Reviewing an antibody Fv against bacterial cyclopentanol dehydrogenase

The starting design is an antibody Fv whose heavy chain (HC) and light chain (LC) straddle a helix on the surface of bacterial cyclopentanol dehydrogenase. All structures and binding effects here are model predictions, and experiments might show something different.

Target sequence: MRLENKVALFSGGARGMGAVEAKLFAQEGAKVVIGDMLEDDGHQIEAEINESGGSCVFIPLDVSDEDAWQKAVTETVARFGKLDTLVNNAGIYRAHNVEETSSDEWDQVMDINAKGVFLGTKHATPAMRNSGGGSIVNISSVAAL

Starting design: VH: EVQLLESGGDLIQPGGSLRLSCAASGVDFEKDLMSWVRQAPGKGLEWVSIIYGKGITEYADSVKGRFTISRDNSKNTLYLQMHSLRAEDTAVYYCARLSVVDGKDVWGKGTTVTVSS VL: DIVMTQSPSFLSASVGDRVTITCRASQGINIVVAWYQQKPGKAPKLLIQAASNLQSGVPSRFSGSGSGTEFTLTISSLQPEDFATYYCQQRKERPTTFGQGTKVEIK

Structure prediction before any mutation:
């Protein structure tokens, strides 16, 4: 398995690209933690991965909340003993041109997409460094940012 | 080396109160998950409470409303404030630190609480 | 709460024997299991986390396996210093719970 003995934490892993990536990581032998606000969807992905013989745990995670990030990393390490890979996948996208985007809407996008990447990187780095270095994968849905 | 030293255990009557302390050395536990686990005489281990580095707390149902976990990061010390003590709270109370980088835990030597008339 | 049930509760064996301790969870916990050794009068010591990850400084004769609801701690060749009580712990959800313990006695 290409990822045997690896532990990966995904933000935004309950749907879409994050869920697909989490399943692929698990198929390659990784232990996977899915962080998302969509609890029902997250538990569904958790169940699908585990029923397929993979290893997955879901944790509630609002990527704009620093305390939630600290808790998510703590719980990843508590359950699986390390963290090797952070996949920053949580993001939102607004299909508006600049003139139609309100200041509040822009702030919401930036809180989730940019702050989420910063907080995830900040809190995951100590554990990843302890694992002999690690990988950060930024798969923001707002590639235009 | 990381070391944890619990204190404050005593003999106390039912309904009484005690505060346990756990002093940490060899590590700054500011970000680590800290917990209390107890062991009744001749019995197994029972989780009591945890506190995250950011202060979020969780409690076992058997102690909720009676016990309060807290930490003073400036003193590198964990506390367990116990009220309304019952005979079934009699146990050795262990402080445990779980590293946020590798999930390894280190336990103190324990402090004994005896609740008896 | 997730109930962890260990078997056997007591075990008597000779030095050199292969010892197997089983832990069953009342519901699926994937691999989120730890194993501890506790000697009389001492705090528990972590041996294994995530079902099979041997901790640094723990002798290689200790191993763990299992997933879902069934988990095993194995001592491949029992040594005199392995006299202790062994506990499994699920770390999947709170309250985190321990098995009732397996006391291993050396003949």

Numbering is sequential along each chain, not by an antibody scheme. Binder residues are marked HC or LC, and unmarked residues belong to the target.

HC CDR-H2 covers the early part of the helix, from Asp67 to Glu75, with HC Tyr52 lying across Lys71, Thr74 and Glu75. HC Leu33 and HC Val100 also meet Thr74, HC Leu98 rests on Ala78, and HC Val101 reaches Pro126 on a neighbouring helix. The light chain holds the far end, where LC Ile31, LC Val32 and LC Ala50 gather around Phe80. Salt bridges join HC Glu58 to Lys71 and LC Arg94 to Glu75.

The first round makes HC p.Lys31Tyr in CDR-H1, and computed binding goes up. The lysine only grazes Gln70, whereas the tyrosine also brushes Thr74 and Pro126. A broad ring may suit this partly nonpolar edge better than a flexible, charged chain, though such light contacts explain little. This variant becomes the current lead.

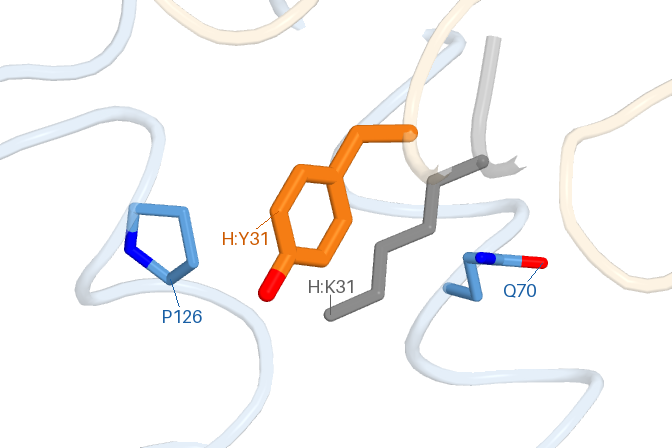
HC p.Lys31Tyr near target Gln70 and Pro126, with the old side chain gray, the new one orange and target residues blue, as in all the close-ups. Here and below, any dashes link polar atoms that lie close in one sampled model; the text counts only contacts that most of the models share.

Round two, LC p.Arg94Tyr in CDR-L3, ranks about level with the current lead. The salt bridge to Glu75 gives way to a hydrogen bond and packing against the same glutamate. The two ways of engaging it seem roughly interchangeable, and LC Arg94 stays.

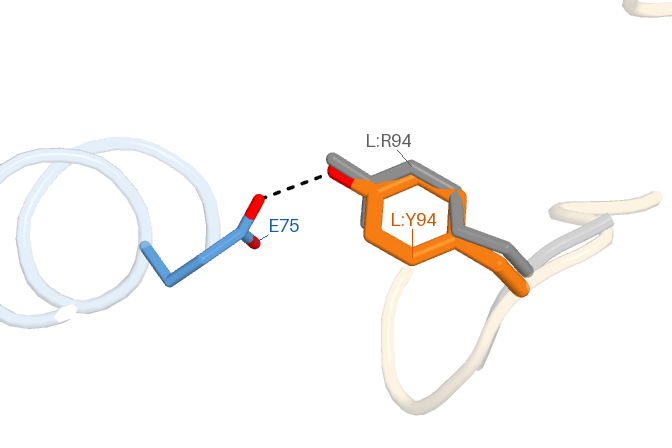
LC p.Arg94Tyr beside target Glu75.

With HC p.Leu98Ala in CDR-H3, round three ranks far worse. In the current lead the leucine sits against Val77 and Ala78, while alanine makes no lasting contact with the target. Its methyl group is probably too short to cover this hydrophobic patch, so the leucine is kept.

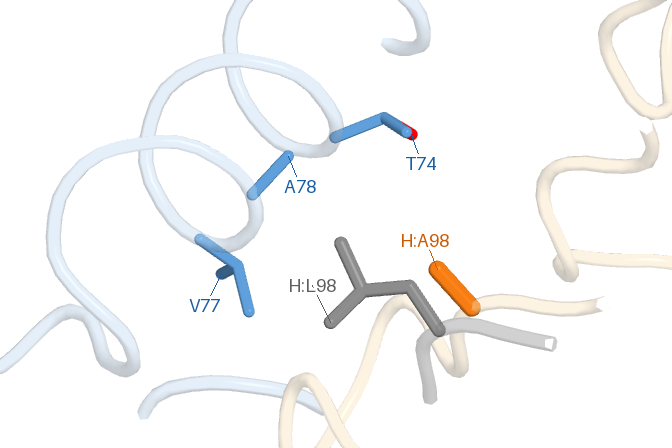
HC p.Leu98Ala with target Thr74, Val77 and Ala78.

Round four pairs HC p.Leu98Phe with HC p.Asp102Thr, and computed binding goes down. Phenylalanine still covers Val77 and Ala78, and LC Gln49 gains a contact with Gly81. The threonine skims Asn130, where the aspartate skimmed both Gly81 and Asn130. These contacts do not account for the decline, which could come from either replacement. Neither is carried forward.

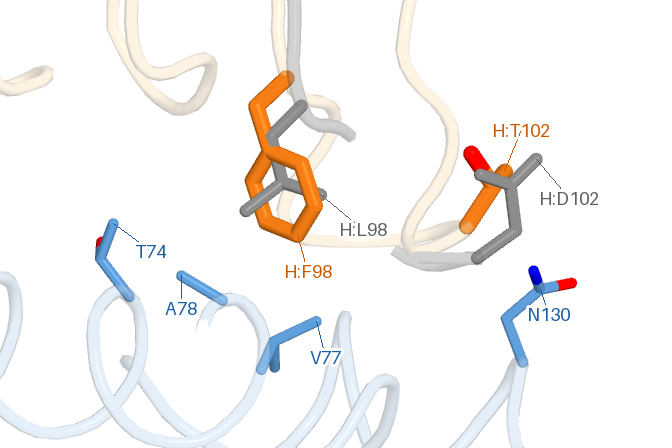
HC p.Leu98Phe and HC p.Asp102Thr with target Thr74, Val77, Ala78 and Asn130.

HC p.Tyr52Trp and LC p.Ile31Phe come together in round five, which ranks far worse. The variant cannot be placed reliably on the target, so its contacts are unknown. In the current lead, HC Tyr52 lies along the helix and hydrogen-bonds to Glu75, while LC Ile31 fits against target Lys31, Ser55 and Phe80. Larger rings might crowd either site, and tryptophan lacks the tyrosine hydroxyl, but the effects cannot be separated. Both are dropped.

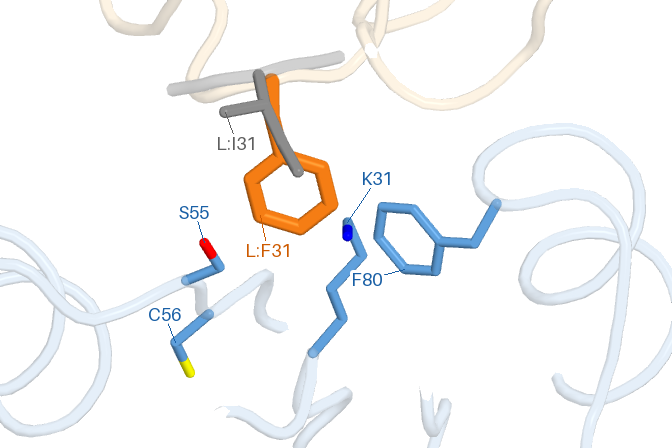
LC p.Ile31Phe among target Lys31, Ser55, Cys56 and Phe80.

In round six, HC p.Ser99Arg sends computed binding sharply down. The serine has only a faint contact with Val77, and the arginine variant yields no dependable binding arrangement. So little is lost directly that the cause may lie within CDR-H3, where a larger side chain could displace the neighbouring HC Leu98 and HC Val100. The serine remains.

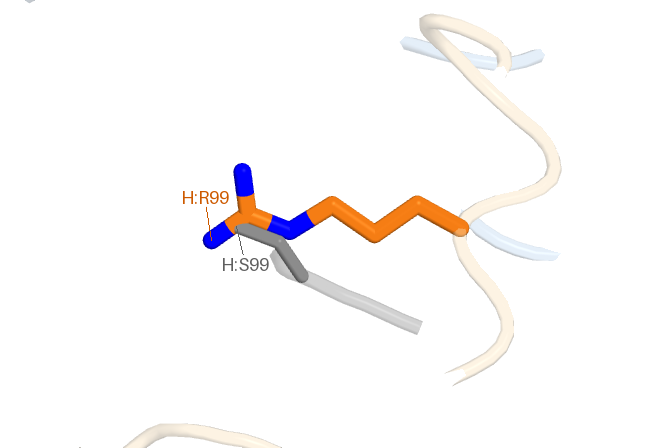
HC p.Ser99Arg, with the variant laid onto the earlier design's pose and no target residue near enough to draw.

Round seven combines HC p.Ile56Tyr with HC p.Leu98Trp and ranks much worse. The original isoleucine lies against Asp67 and the leucine against Val77 and Ala78. With both enlarged, the predicted docking becomes uncertain. Excess bulk at either position is a plausible cause, and the current lead stands.

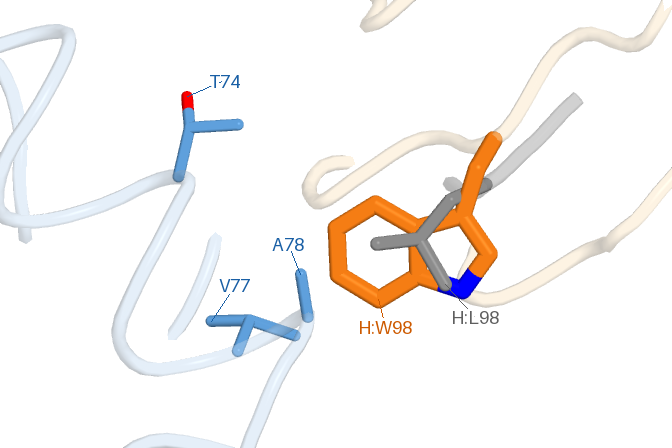
HC p.Leu98Trp with target Thr74, Val77 and Ala78.

Computed binding goes down in round eight, with HC p.Gly53Ile in CDR-H2. Glycine hardly reaches Gln70, and isoleucine packs against it, so the added contact does not explain the loss. A side chain branched close to the backbone may sit awkwardly in this loop, and it offers the polar glutamine no hydrogen bond. The replacement is set aside.

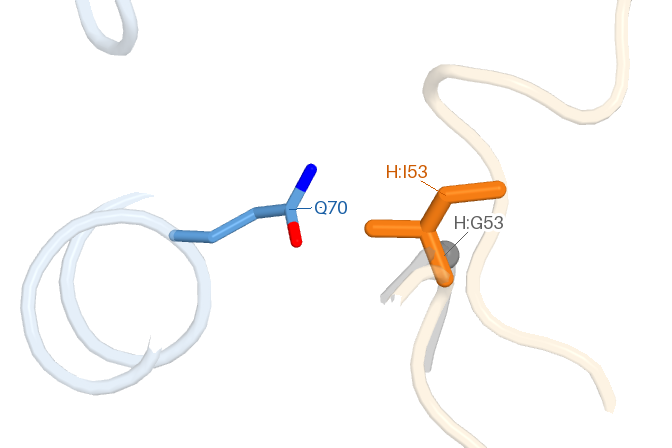
HC p.Gly53Ile beside target Gln70.

Round nine tests HC p.Leu98Asn, which ranks worse. Asparagine keeps the contact with Ala78 but loses Val77. Although close to leucine in size, its polar amide is presumably a poor match for these nonpolar side chains. HC Leu98 is retained.

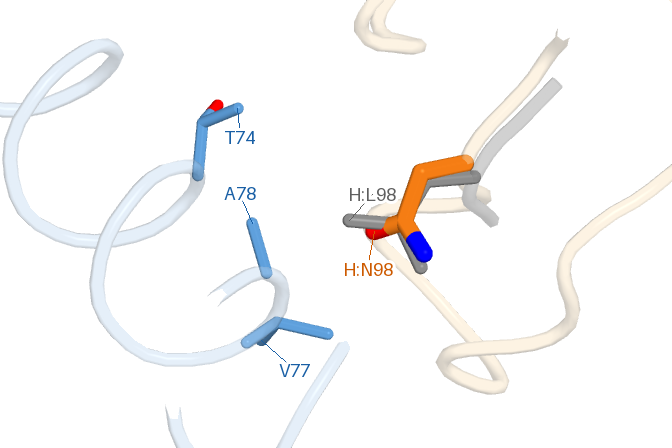
HC p.Leu98Asn with target Thr74, Val77 and Ala78.

For round ten, HC p.Lys54Leu is paired with HC p.Ile56Ser, and the design ranks better. The lysine lay against Asp67 and Gln70. The leucine lies against Glu66 and Gln70 and preserves the backbone hydrogen bond to Gln70. The serine hydrogen-bonds to Asp67, which the isoleucine could only pack against, and a hydroxyl is a natural partner for that carboxylate. HC Gly53 also gains a backbone hydrogen bond to Gln70, while the salt bridge from HC Glu58 to Lys71 disappears. The loop appears to settle more favourably, though neither replacement can be credited alone. Both enter the current lead.

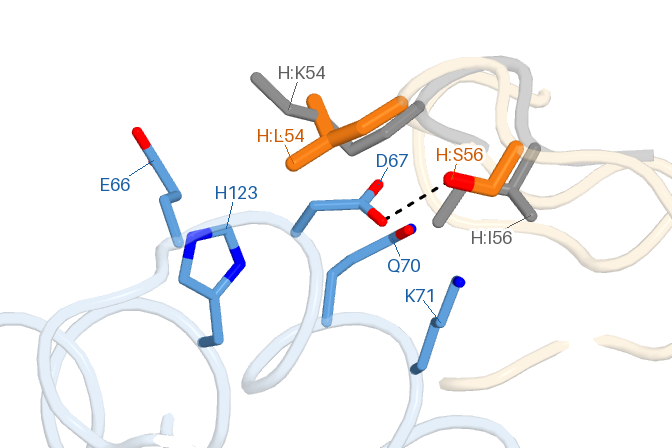
HC p.Lys54Leu and HC p.Ile56Ser with target Glu66, Asp67, Gln70, Lys71 and His123.

Round eleven introduces HC p.Ser56Tyr with HC p.Asp102Gln, and computed binding falls steeply. No trustworthy complex emerges. The replacements remove the serine that bonds to Asp67 and the aspartate that lightly meets Gly81 and Asn130. Tyrosine at HC position 56 also featured in round seven, which suggests limited room there, but it has a partner replacement both times. Neither change is kept.

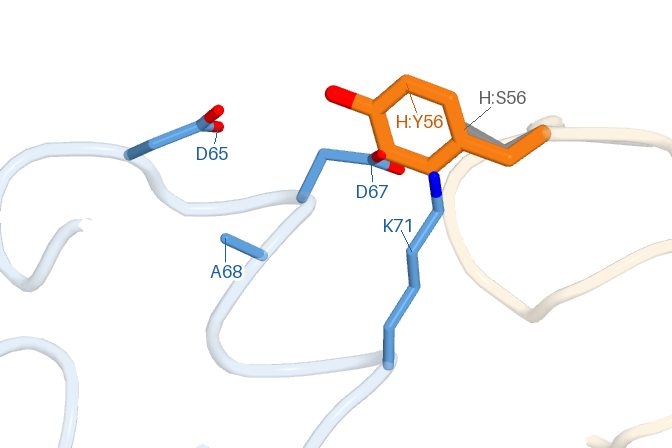
HC p.Ser56Tyr, laid onto the earlier design's pose, with target Asp65, Asp67, Ala68 and Lys71.

HC p.Ser99Val, in round twelve, ranks far worse. Again the serine's marginal contact with Val77 gives way to an unresolved binding position. Since both a long, charged residue and a compact, nonpolar one fare badly, the serine's small size or its hydroxyl probably helps shape CDR-H3. It stays in place.

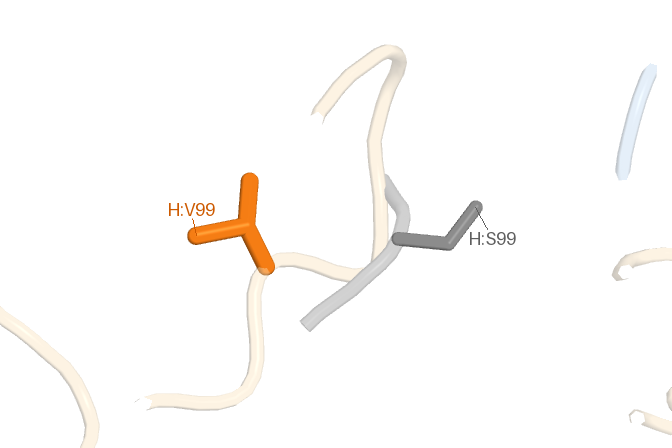
HC p.Ser99Val, with no target residue close enough to be shown.

Round thirteen joins HC p.Tyr52Gln to HC p.Ser56Asp, and computed binding drops a long way. The Fv has no well-defined placement. Glutamine gives up the ring that spans Lys71, Thr74 and Glu75, and aspartate would put a negative charge beside Asp67, where serine made a hydrogen bond. Either could be responsible, and both are discarded.

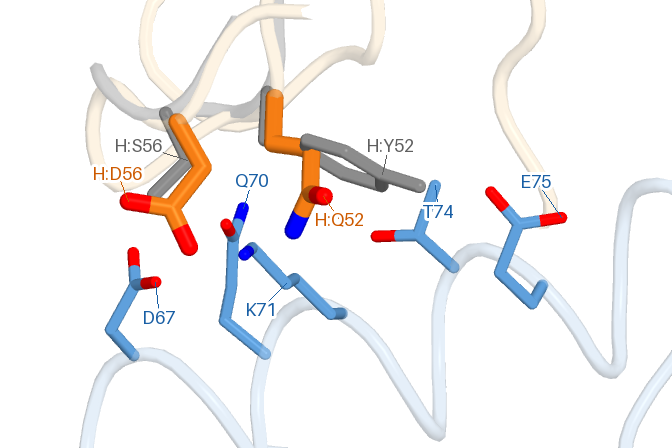
HC p.Tyr52Gln and HC p.Ser56Asp, laid onto the earlier design's pose, with target Asp67, Gln70, Lys71, Thr74 and Glu75.

In round fourteen, HC p.Leu54Gln and LC p.Val32Leu leave computed binding essentially unchanged. The glutamine meets Asp67 and Lys71 instead of Glu66 and Gln70. Both backbone hydrogen bonds to Gln70 are lost, as is the packing of HC Tyr31 on Pro126. Meanwhile the longer LC leucine keeps Arg79 and Phe80 and adds Val57 on a nearby strand. Gains and losses may cancel, or each replacement may matter little. The current lead does not change.

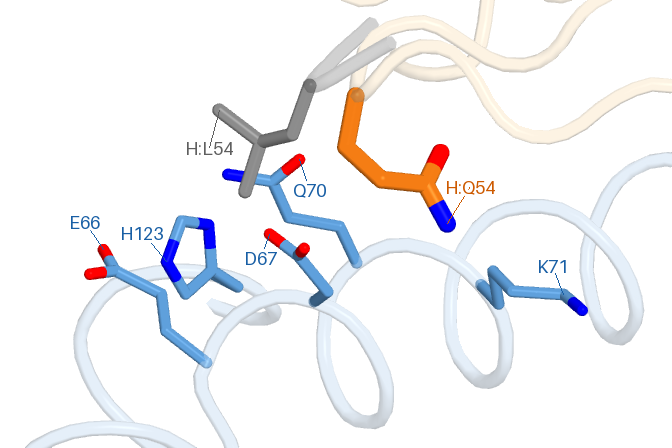
HC p.Leu54Gln with target Glu66, Asp67, Gln70, Lys71 and His123.

Round fifteen makes HC p.Gly53Tyr, and computed binding goes up. The backbone hydrogen bond to Gln70 persists, and the new side chain packs against Gln70 and His123 and hydrogen-bonds to the histidine. HC Tyr52 also gains a contact with Gln70. Unlike isoleucine, tyrosine has the reach and polar tip to engage the neighbouring helix, which may explain the difference, although isoleucine was tried before the changes at HC positions 54 and 56. The replacement is kept.

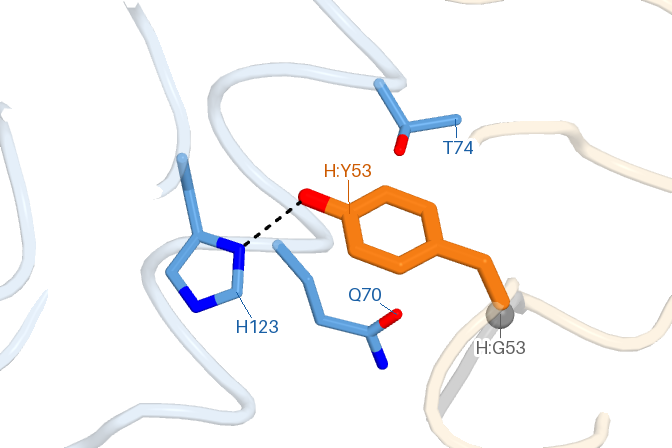
HC p.Gly53Tyr with target Gln70, Thr74 and His123.

This variant is the best design overall. It carries HC p.Lys31Tyr, HC p.Gly53Tyr, HC p.Lys54Leu and HC p.Ile56Ser, ranks far better than the start, and has a confidently predicted interface.

Final design: VH: EVQLLESGGDLIQPGGSLRLSCAASGVDFEYDLMSWVRQAPGKGLEWVSIIYYLGSTEYADSVKGRFTISRDNSKNTLYLQMHSLRAEDTAVYYCARLSVVDGKDVWGKGTTVTVSS VL: DIVMTQSPSFLSASVGDRVTITCRASQGINIVVAWYQQKPGKAPKLLIQAASNLQSGVPSRFSGSGSGTEFTLTISSLQPEDFATYYCQQRKERPTTFGQGTKVEIK

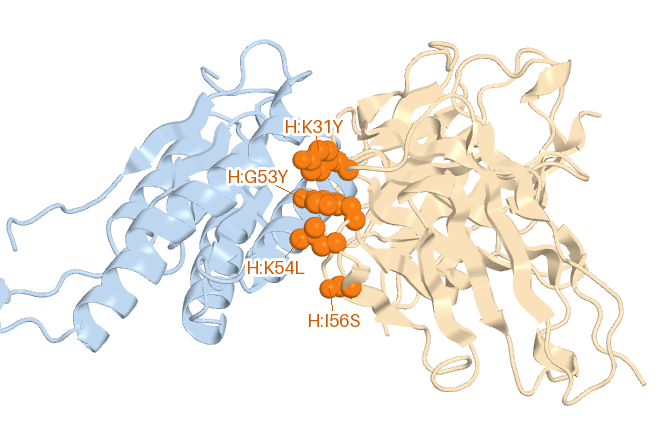
The whole final complex, with the target pale blue, the binder pale orange and side chains that differ from the start shown as orange spheres.

For this target, the predictions favor a binder that covers the helix from Glu66 to Phe80 and extends to His123 and Pro126. Tyrosines at HC positions 31 and 53 supply that extension, while HC Tyr52, changed only in pairs that ranked far worse, spans the helix centre. The Val77 and Ala78 patch prefers a medium, nonpolar side chain, with leucine the best tried at HC position 98. Near Glu66, Asp67 and Gln70, the favored combination is HC Leu54 with a small hydrogen-bond donor, HC Ser56. On the light chain, aliphatic residues at positions 31 and 32 cover Phe80, and either arginine or tyrosine at position 94 serves Glu75.

The predictions argue against shortening HC Leu98 or making it polar, placing isoleucine at HC position 53, and replacing HC Ser99, however little it touches the target. Large rings at HC positions 56 and 98 or LC position 31, and an acid facing Asp67, also look unfavorable, though that evidence comes only from paired replacements.